# Fitting a nanobody to a nuclear transport factor 2 family protein

How does a binder cover a surface that mixes greasy side chains, charges and exposed backbone? Burying the greasy parts generally pays, but polar groups that lose their water need new partners. That was the problem posed by a patch of strands, helices and loops on our target, a nuclear transport factor 2 family protein from a Geodermatophilaceae bacterium.

The target sequence: MSTPLDLIVAWHDAVRDRDLEAVAGLVHSDVEVGGPKGSGHGVDLIREWVQTSGIGLEIESFLQRGLTFVVGQEATWPDPDAAGGRTQPVAVASVFVVQGARISKILRFDEAEAALEAAGFRSTPN

The starting nanobody: QVQLQESGGGLVQAGGSLRLSCAASGSISNFFLKGWYRQAPGKQRELVAVIFSGHIYYADSVKGRFTISRDNAKNTVYLQMDSLRPEDTAVYYCNANAGKKAITQYWGQGTQVTVSS

Here is the predicted structure of the unmutated complex.
């Protein structure tokens, strides 16, 4: 049926489309959500964040280890002063964890290195 | 569509070296070569060396022995494998993403690396 990656892609599509029912339906009721303002649990937190922030997320790349994903994304927000009504894209990253047929964790980071460390990837000297 | 072609595999004695290449071809936008995974018989495919968001990551088992590099002009990623061990024996796969809004993964057909003791 749906792969773990399919769930993560569908979640990004739901955010883009402002489909709050799908956003909520793709996650566990007690999903862990983290962001710049802190972390918490519950589907209501992710629904409210998506609704009130107006965030748009486009997947740019990802790494997978088991059921844990580090997803590189381009983020935009509403900006009434910008052409097209949205900010220029900003590179961000998130950790997603899938459990069963639903997303159990969504942690947001301003940069890929932080997301990679949170997911247990370690860089090596070049 | 994107096609990935690995080369450079073969049979080598322990302590030896090999250089793998993966050339990408095709006509698709938003293409990104991630790097290398490997799969030994009876094991799950594992990450070996990848480039992600401007950073390079190696599996612990290959750190200090393997070096990944990429030539964006040639759409080619390389894996220099030094100080090879019998436990490095596996089929090595090149991996890439492509597509806007939805991530499509592409894998090469794989190249066999066999390290004899």
């Amino acid at each position: 049926m749906s792969t773990p990656l399919d769930l993560i892609v569908a979640w990004h599509d739901a955010v883009r489309d402002r489909d709050l029912e799908a956003v909520a339906g793709l996650v566990h009721s007690d999903v862990e959500v983290g962001g710049p303002k802190g972390s918490g649990h519950g589907v209501d937190l992710i629904r409210e964040w998506v609704q009130t922030s107006g965030i748009g997320l486009e997947i740019e790349s990802f790494l997978q280890r088991g059921l844990t994903f580090v997803v590189g994304q381009e983020a935009t927000w509403p900006d009434p002063d910008a052409a097209g009504g949205r900010t220029q894209p900003v590179a961000v990253a998130s950790v997603f964890v899938v459990q069963g047929a639903r997303i159990s964790k969504i942690l947001r980071f301003d940069e890929a290195e932080a997301a990679l460390e949170a997911a247990g990837f370690r860089s090596t000297p070049n | 569509q994107v096609q990935l072609q690995e080369s450079g595999g073969g049979l080598v004695q322990a302590g030896g070296s090999l250089r793998l290449s993966c050339a990408a071809s095709g006509s698709i936008s938003n293409f990104f070569l991630k790097g290398w995974y490997r799969q030994a018989p009876g094991k799950q495919r594992e990450l070996v060396a990848v480039i992600f968001s401007g950073h390079i990551y190696y599996a612990d088992s290959v750190k200090g022995r393997f070096t990944i590099s990429r030539d964006n002009a040639k759409n080619t990623v390389y894996l220099q494998m030094d100080s090879l061990r019998p436990e490095d024996t596996a089929v090595y796969y090149c991996n890439a993403n492509a597509g806007k809004k939805a991530i499509t993964q592409y894998w090469g057909q794989g190249t066999q690396v066999t390290v004899s003791s």

All structures and outcomes here came from computation, not from an assay. Numbering runs sequentially along each chain, without antibody conventions.

At the start, the nanobody's CDR2 loop lay across the target's Leu63, Val70 and Leu116, while CDR3 gathered around the target's Phe62. Each step changed the best design so far, which I'll call the baseline.

## Phenylalanine 52 to lysine

In our computational screen, phenylalanine 52 to lysine was predicted to weaken binding. This CDR2 ring had rested on the target's Ser61, Phe62, Leu63, Val70 and Leu116. The variant could not be placed reliably, plausibly because a charge suited that greasy patch poorly. Phe52 stayed.

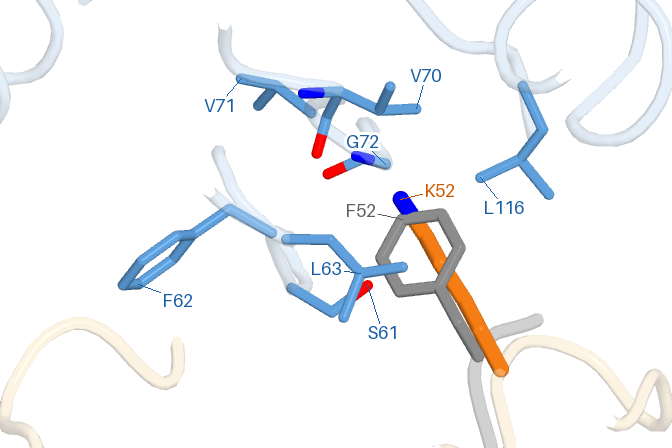
Phenylalanine 52 (gray) to lysine (orange), laid onto the earlier pose, with target residues including Phe62, Leu63 and Leu116 in blue. The close-ups each come from a single predicted structure, whose polar contacts are dashed; the text follows the consensus of the predictions, so the two can differ.

## Tyrosine 57 to tryptophan, tyrosine 58 to valine, asparagine 97 to tryptophan, lysine 101 to arginine

Taken together, these replacements appeared to disfavor modelled binding, and none was kept. The CDR2 tyrosines had covered the target's Leu116 and its loop from Phe121 to Thr124. In CDR3, Asn97 had touched target Phe62, and Lys101 had sat near the target's like-charged Arg16. No dependable arrangement emerged, and no single replacement could be blamed.

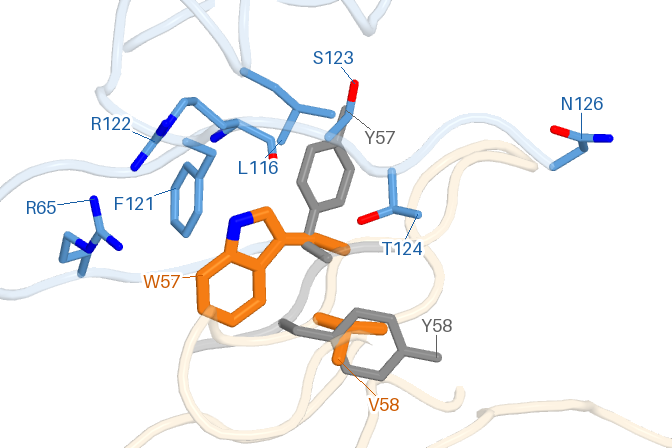
Tyrosine 57 to tryptophan and tyrosine 58 to valine, near target Leu116, Phe121 and Thr124.

## Valine 50 to isoleucine

Valine 50 to isoleucine brought a predicted loss in complex formation. In CDR2, valine had leaned on the target's Leu63, whereas isoleucine left the placement uncertain. Perhaps even one extra carbon crowded this spot. Valine remained.

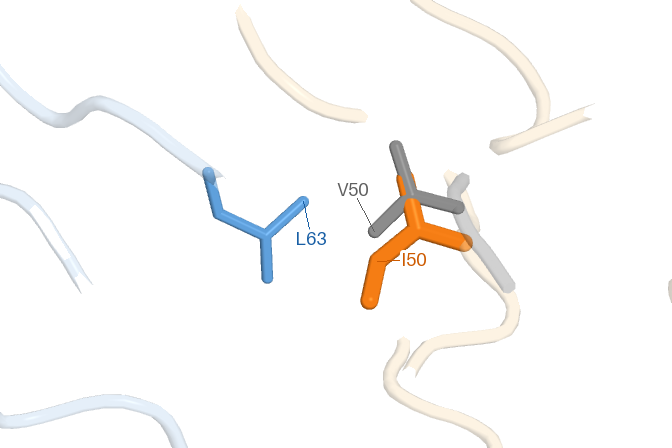
Valine 50 to isoleucine, beside target Leu63.

## Alanine 98 to arginine

For predicted binding, alanine 98 to arginine was beneficial, and it entered the baseline. Neither residue made steady target contact from this CDR3 position, so the effect may have been indirect. Elsewhere, the binder's Tyr57 gained a hydrogen bond to target Arg65, and its Asn97 gained one to the backbone of target Phe62. The binder's His55 also took over from Tyr57 against target Leu116.

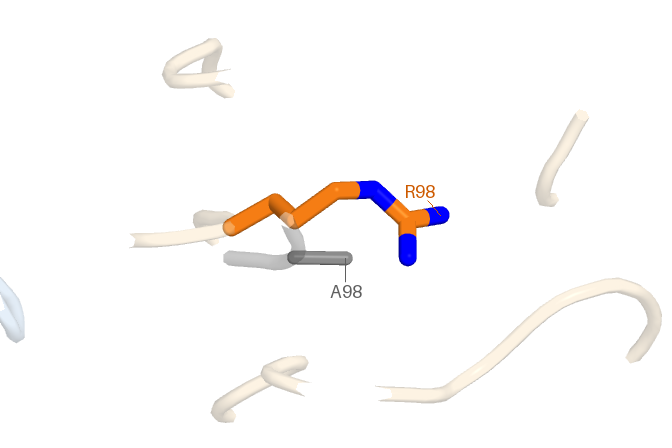
Alanine 98 to arginine, with no target residue close enough to draw.

## Serine 53 to aspartate

Serine 53 to aspartate was predicted to leave binding about unchanged. In CDR2, serine had grazed the target's Ala112, and aspartate sat more fully against it. A methyl group offers a carboxylate little, which may explain the tie. The baseline stood.

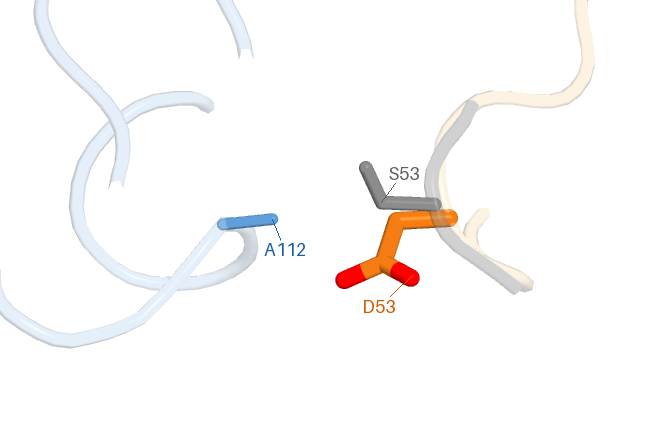
Serine 53 to aspartate, beside target Ala112.

## Isoleucine 56 to leucine

On its own, isoleucine 56 to leucine appeared to favor modelled binding and was carried forward. This CDR2 position had shared a backbone hydrogen bond with the target's Thr124, yet leucine showed no persistent contact at this step. The contacts did not explain the gain.

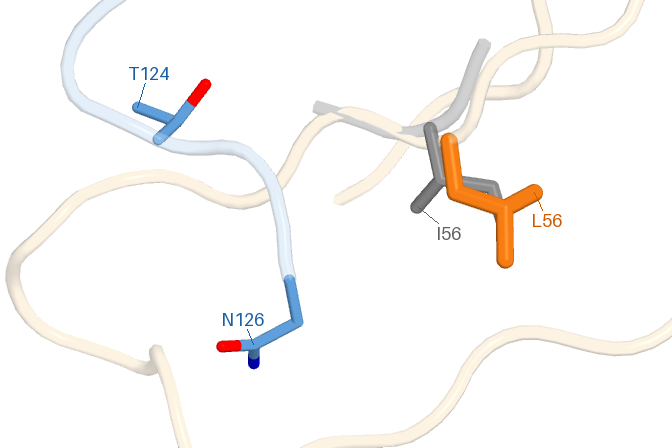
Isoleucine 56 to leucine, near target Thr124 and Asn126.

## Glycine 99 to arginine

The computed consequence of glycine 99 to arginine was a loss, so glycine stayed. It had only brushed the target's Ile59 and Glu60, while arginine formed salt bridges with target Glu58 and Glu60. But its CDR3 neighbours Asn97 and Lys100 lost hydrogen bonds to the target's backbone, a cost that may have outweighed the charge pairing.

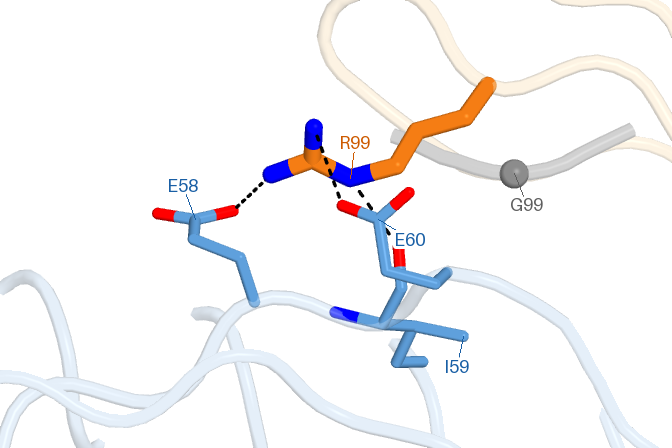
Glycine 99 to arginine, with target Glu58, Ile59 and Glu60.

## Asparagine 97 to glutamine

For predicted binding, asparagine 97 to glutamine was detrimental, and it was dropped. Both amides lay against the target's Phe62 and hydrogen-bonded to its backbone, and glutamine also reached target Ser61. Nothing there accounted for the decline.

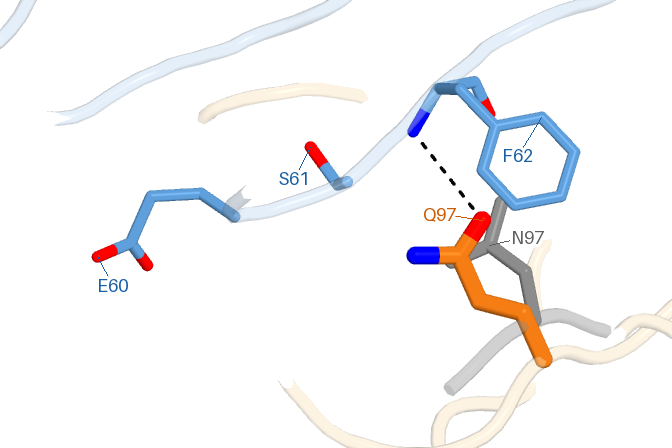
Asparagine 97 to glutamine, with target Glu60, Ser61 and Phe62.

## Phenylalanine 52 to methionine

In our screen, phenylalanine 52 to methionine was predicted to weaken binding greatly. Methionine held on to the target's Leu63, Val70 and Leu116 and added Val71, but let go of Ser61, Phe62 and Ala112. Greasiness alone apparently could not substitute for a broad, rigid ring, and Phe52 remained.

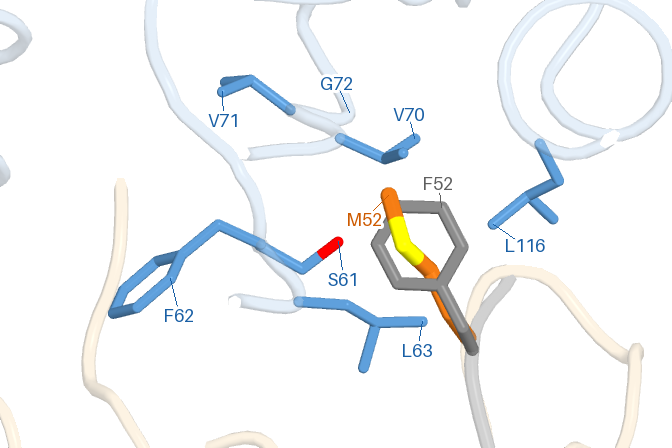
Phenylalanine 52 to methionine, among target Phe62, Leu63, Val70 and Leu116.

## Lysine 34 to valine, phenylalanine 52 to glycine, leucine 56 to isoleucine, tyrosine 58 to glutamate

As a group, these replacements appeared to disfavor modelled binding strongly and were discarded. Lys34, in CDR1, had skimmed the target's Ser61 and Phe62, the binder's Tyr58 had skimmed target Thr124, and its Leu56 had lacked a steady partner. The variant found no trustworthy placement. Removing the Phe52 ring was a likely contributor, though it was not isolated.

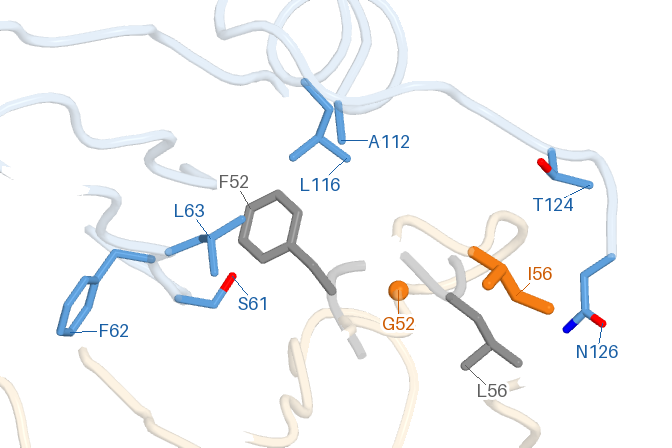
Phenylalanine 52 to glycine and leucine 56 to isoleucine, with target Phe62, Leu63, Leu116 and Thr124.

## Phenylalanine 52 to arginine, serine 53 to threonine, tyrosine 57 to alanine, tyrosine 58 to arginine

These CDR2 replacements brought a large predicted loss, leaving the baseline intact. They removed the rings facing the target's greasy patch and Phe121, and altered residues lightly touching its Ala112 and Thr124. Lost packing and buried charge were possible causes, but the complex was too uncertain to tell.

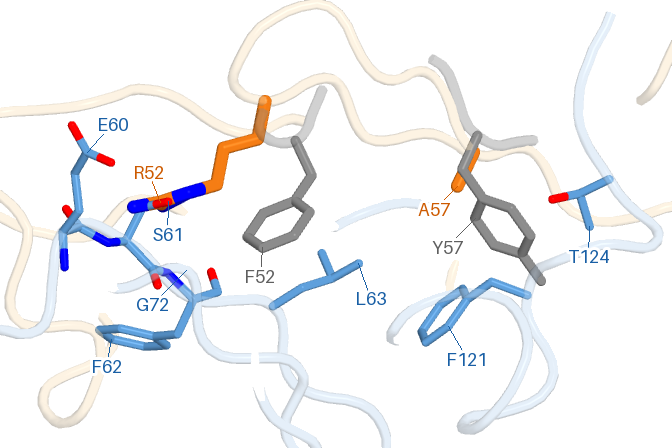
Phenylalanine 52 to arginine and tyrosine 57 to alanine, laid onto the earlier pose near target Phe62, Leu63 and Phe121.

## Tyrosine 57 to arginine

For predicted binding, tyrosine 57 to arginine was roughly neutral, and it was not adopted. Tyrosine had rested on the target's Phe121. Arginine kept that contact and added others, including salt bridges to target Glu113 and Glu117. Meanwhile, the binder's Tyr37 and Gln105 lost hydrogen bonds to target Gln64, possibly cancelling the benefit.

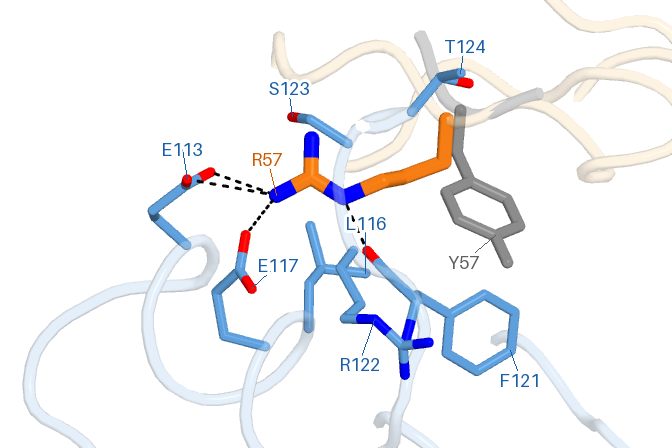
Tyrosine 57 to arginine, with target Glu113, Glu117 and Phe121.

## Phenylalanine 32 to asparagine, histidine 55 to valine, tyrosine 57 to valine, asparagine 97 to glutamine

In our screen, these replacements were predicted to strengthen binding greatly, and all four joined the baseline. Val55 gave up histidine's hydrogen bond to target Glu113 but nestled against both that residue and target Leu116. The binder's Val57 also reached Leu116 while keeping target Phe121. In CDR1, position 32 lost its faint touch on target Glu60 and Ser61, while in CDR3, Gln97 preserved the bond to the backbone of target Phe62.

Compact valines may have fitted the target's helix better, but no replacement could take individual credit. Notice that Gln97 alone had been unfavorable earlier.

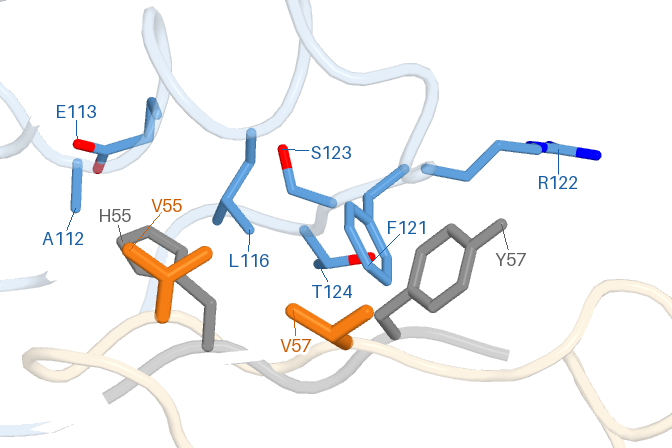
Histidine 55 to valine and tyrosine 57 to valine, with target Glu113, Leu116 and Phe121.

## Glutamine 97 to lysine

Taken alone, glutamine 97 to lysine appeared to disfavor modelled binding. Lysine still lay against the target's Phe62 but lost the hydrogen bond to its backbone, perhaps leaving a charge poorly satisfied. Glutamine was retained.

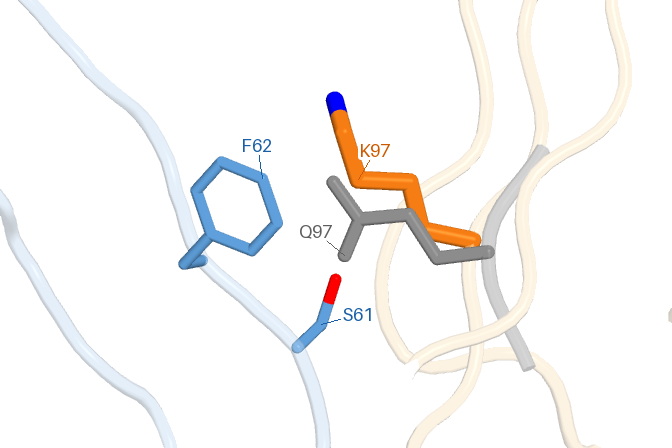
Glutamine 97 to lysine, beside target Ser61 and Phe62.

## Glycine 99 to arginine, revisited

On this baseline, glycine 99 to arginine made little difference to predicted complex formation. Glycine's glancing contacts gave way to a salt bridge with target Glu58, this time without neighbouring bonds being lost. The cost of shedding water may have offset the attraction. Glycine stayed.

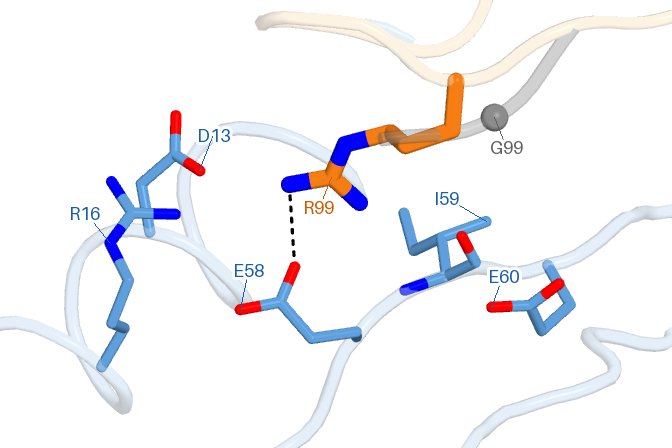
Glycine 99 to arginine, near target Arg16, Glu58 and Glu60.

## Phenylalanine 52 to serine, valine 57 to tyrosine, tyrosine 58 to glutamine, glutamine 97 to tryptophan

For predicted binding, this set was severely detrimental and was rejected. It removed the ring covering the greasy patch and the amide bonded to target Phe62, added bulk beside target Leu116 and Phe121, and changed a residue grazing target Arg122. No credible arrangement remained, and the causes could not be separated.

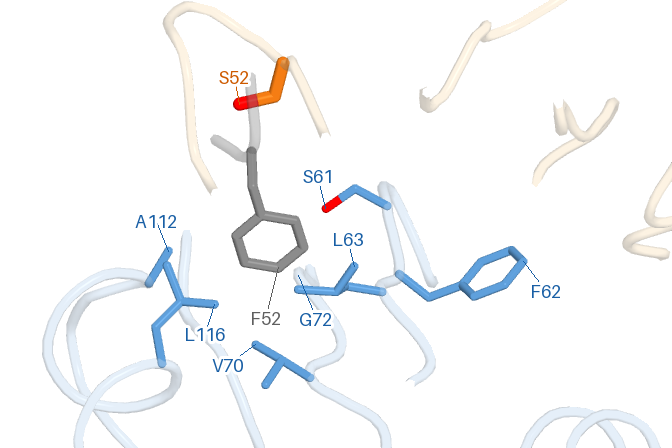
Phenylalanine 52 to serine, among target Phe62, Leu63, Val70 and Leu116.

## Alanine 102 to arginine

Alanine 102 to arginine was predicted to leave binding essentially unchanged. Neither side chain consistently engaged the target from this CDR3 position, so the charge presumably had little to do. Alanine remained.

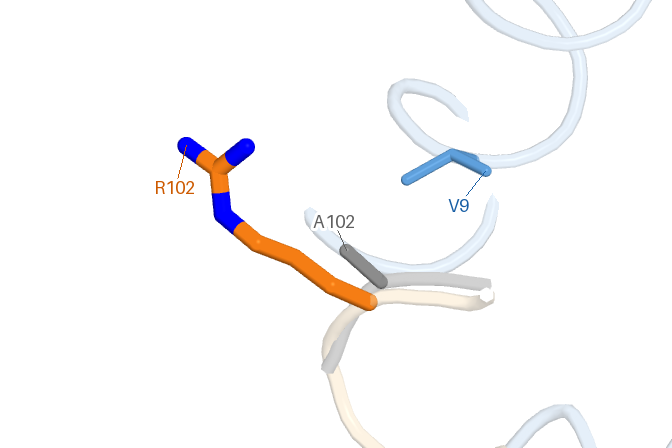
Alanine 102 to arginine, near target Val9.

## Serine 53 to alanine

By itself, serine 53 to alanine appeared neutral for modelled binding and was not kept. Serine had lightly touched the target's Ser61, Gly72 and Ala112, and alanine brushed only Ala112, suggesting that the hydroxyl contributed little.

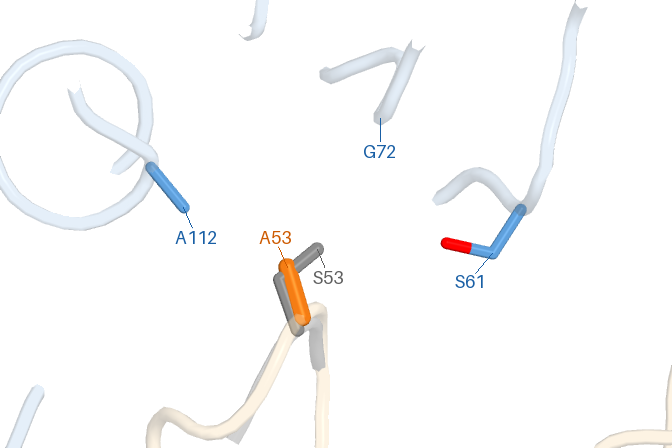
Serine 53 to alanine, with target Ser61, Gly72 and Ala112.

## The final design and what this target wanted

The best design overall: QVQLQESGGGLVQAGGSLRLSCAASGSISNFNLKGWYRQAPGKQRELVAVIFSGVLVYADSVKGRFTISRDNAKNTVYLQMDSLRPEDTAVYYCNAQRGKKAITQYWGQGTQVTVSS

It carried Asn32, Val55, Leu56, Val57, Gln97 and Arg98, and was predicted to bind far better than the start, although its interface was modelled with only moderate confidence.

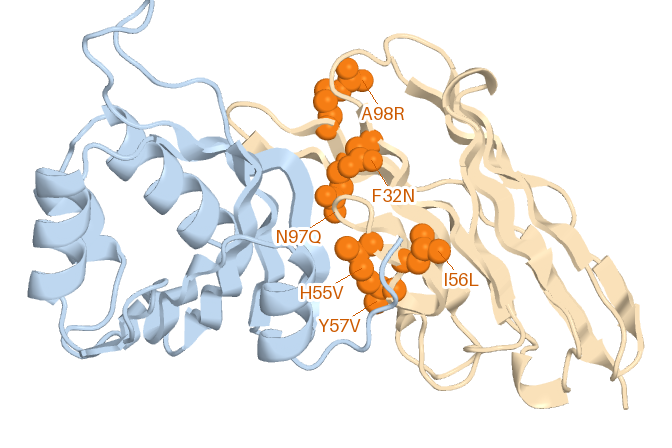
The final complex, with the target pale blue, the binder pale orange and side chains that differ from the start as orange spheres.

Above all, the predictions favored phenylalanine at binder position 52, spanning the target's Phe62, Leu63, Val70 and Leu116. Around it, they favored valine at 50 against target Leu63 and, as part of a combined change, valines at 55 and 57 against target Leu116. At 97 they favored an amide bonded to the backbone of target Phe62. Leucine at 56 and arginine at 98 helped for less evident reasons.

New salt bridges from binder positions 57 and 99 earned no predicted gain. The choices to avoid were isoleucine at 50, lysine at 97 and, most consistently, a charged, flexible or small residue in place of the ring at 52.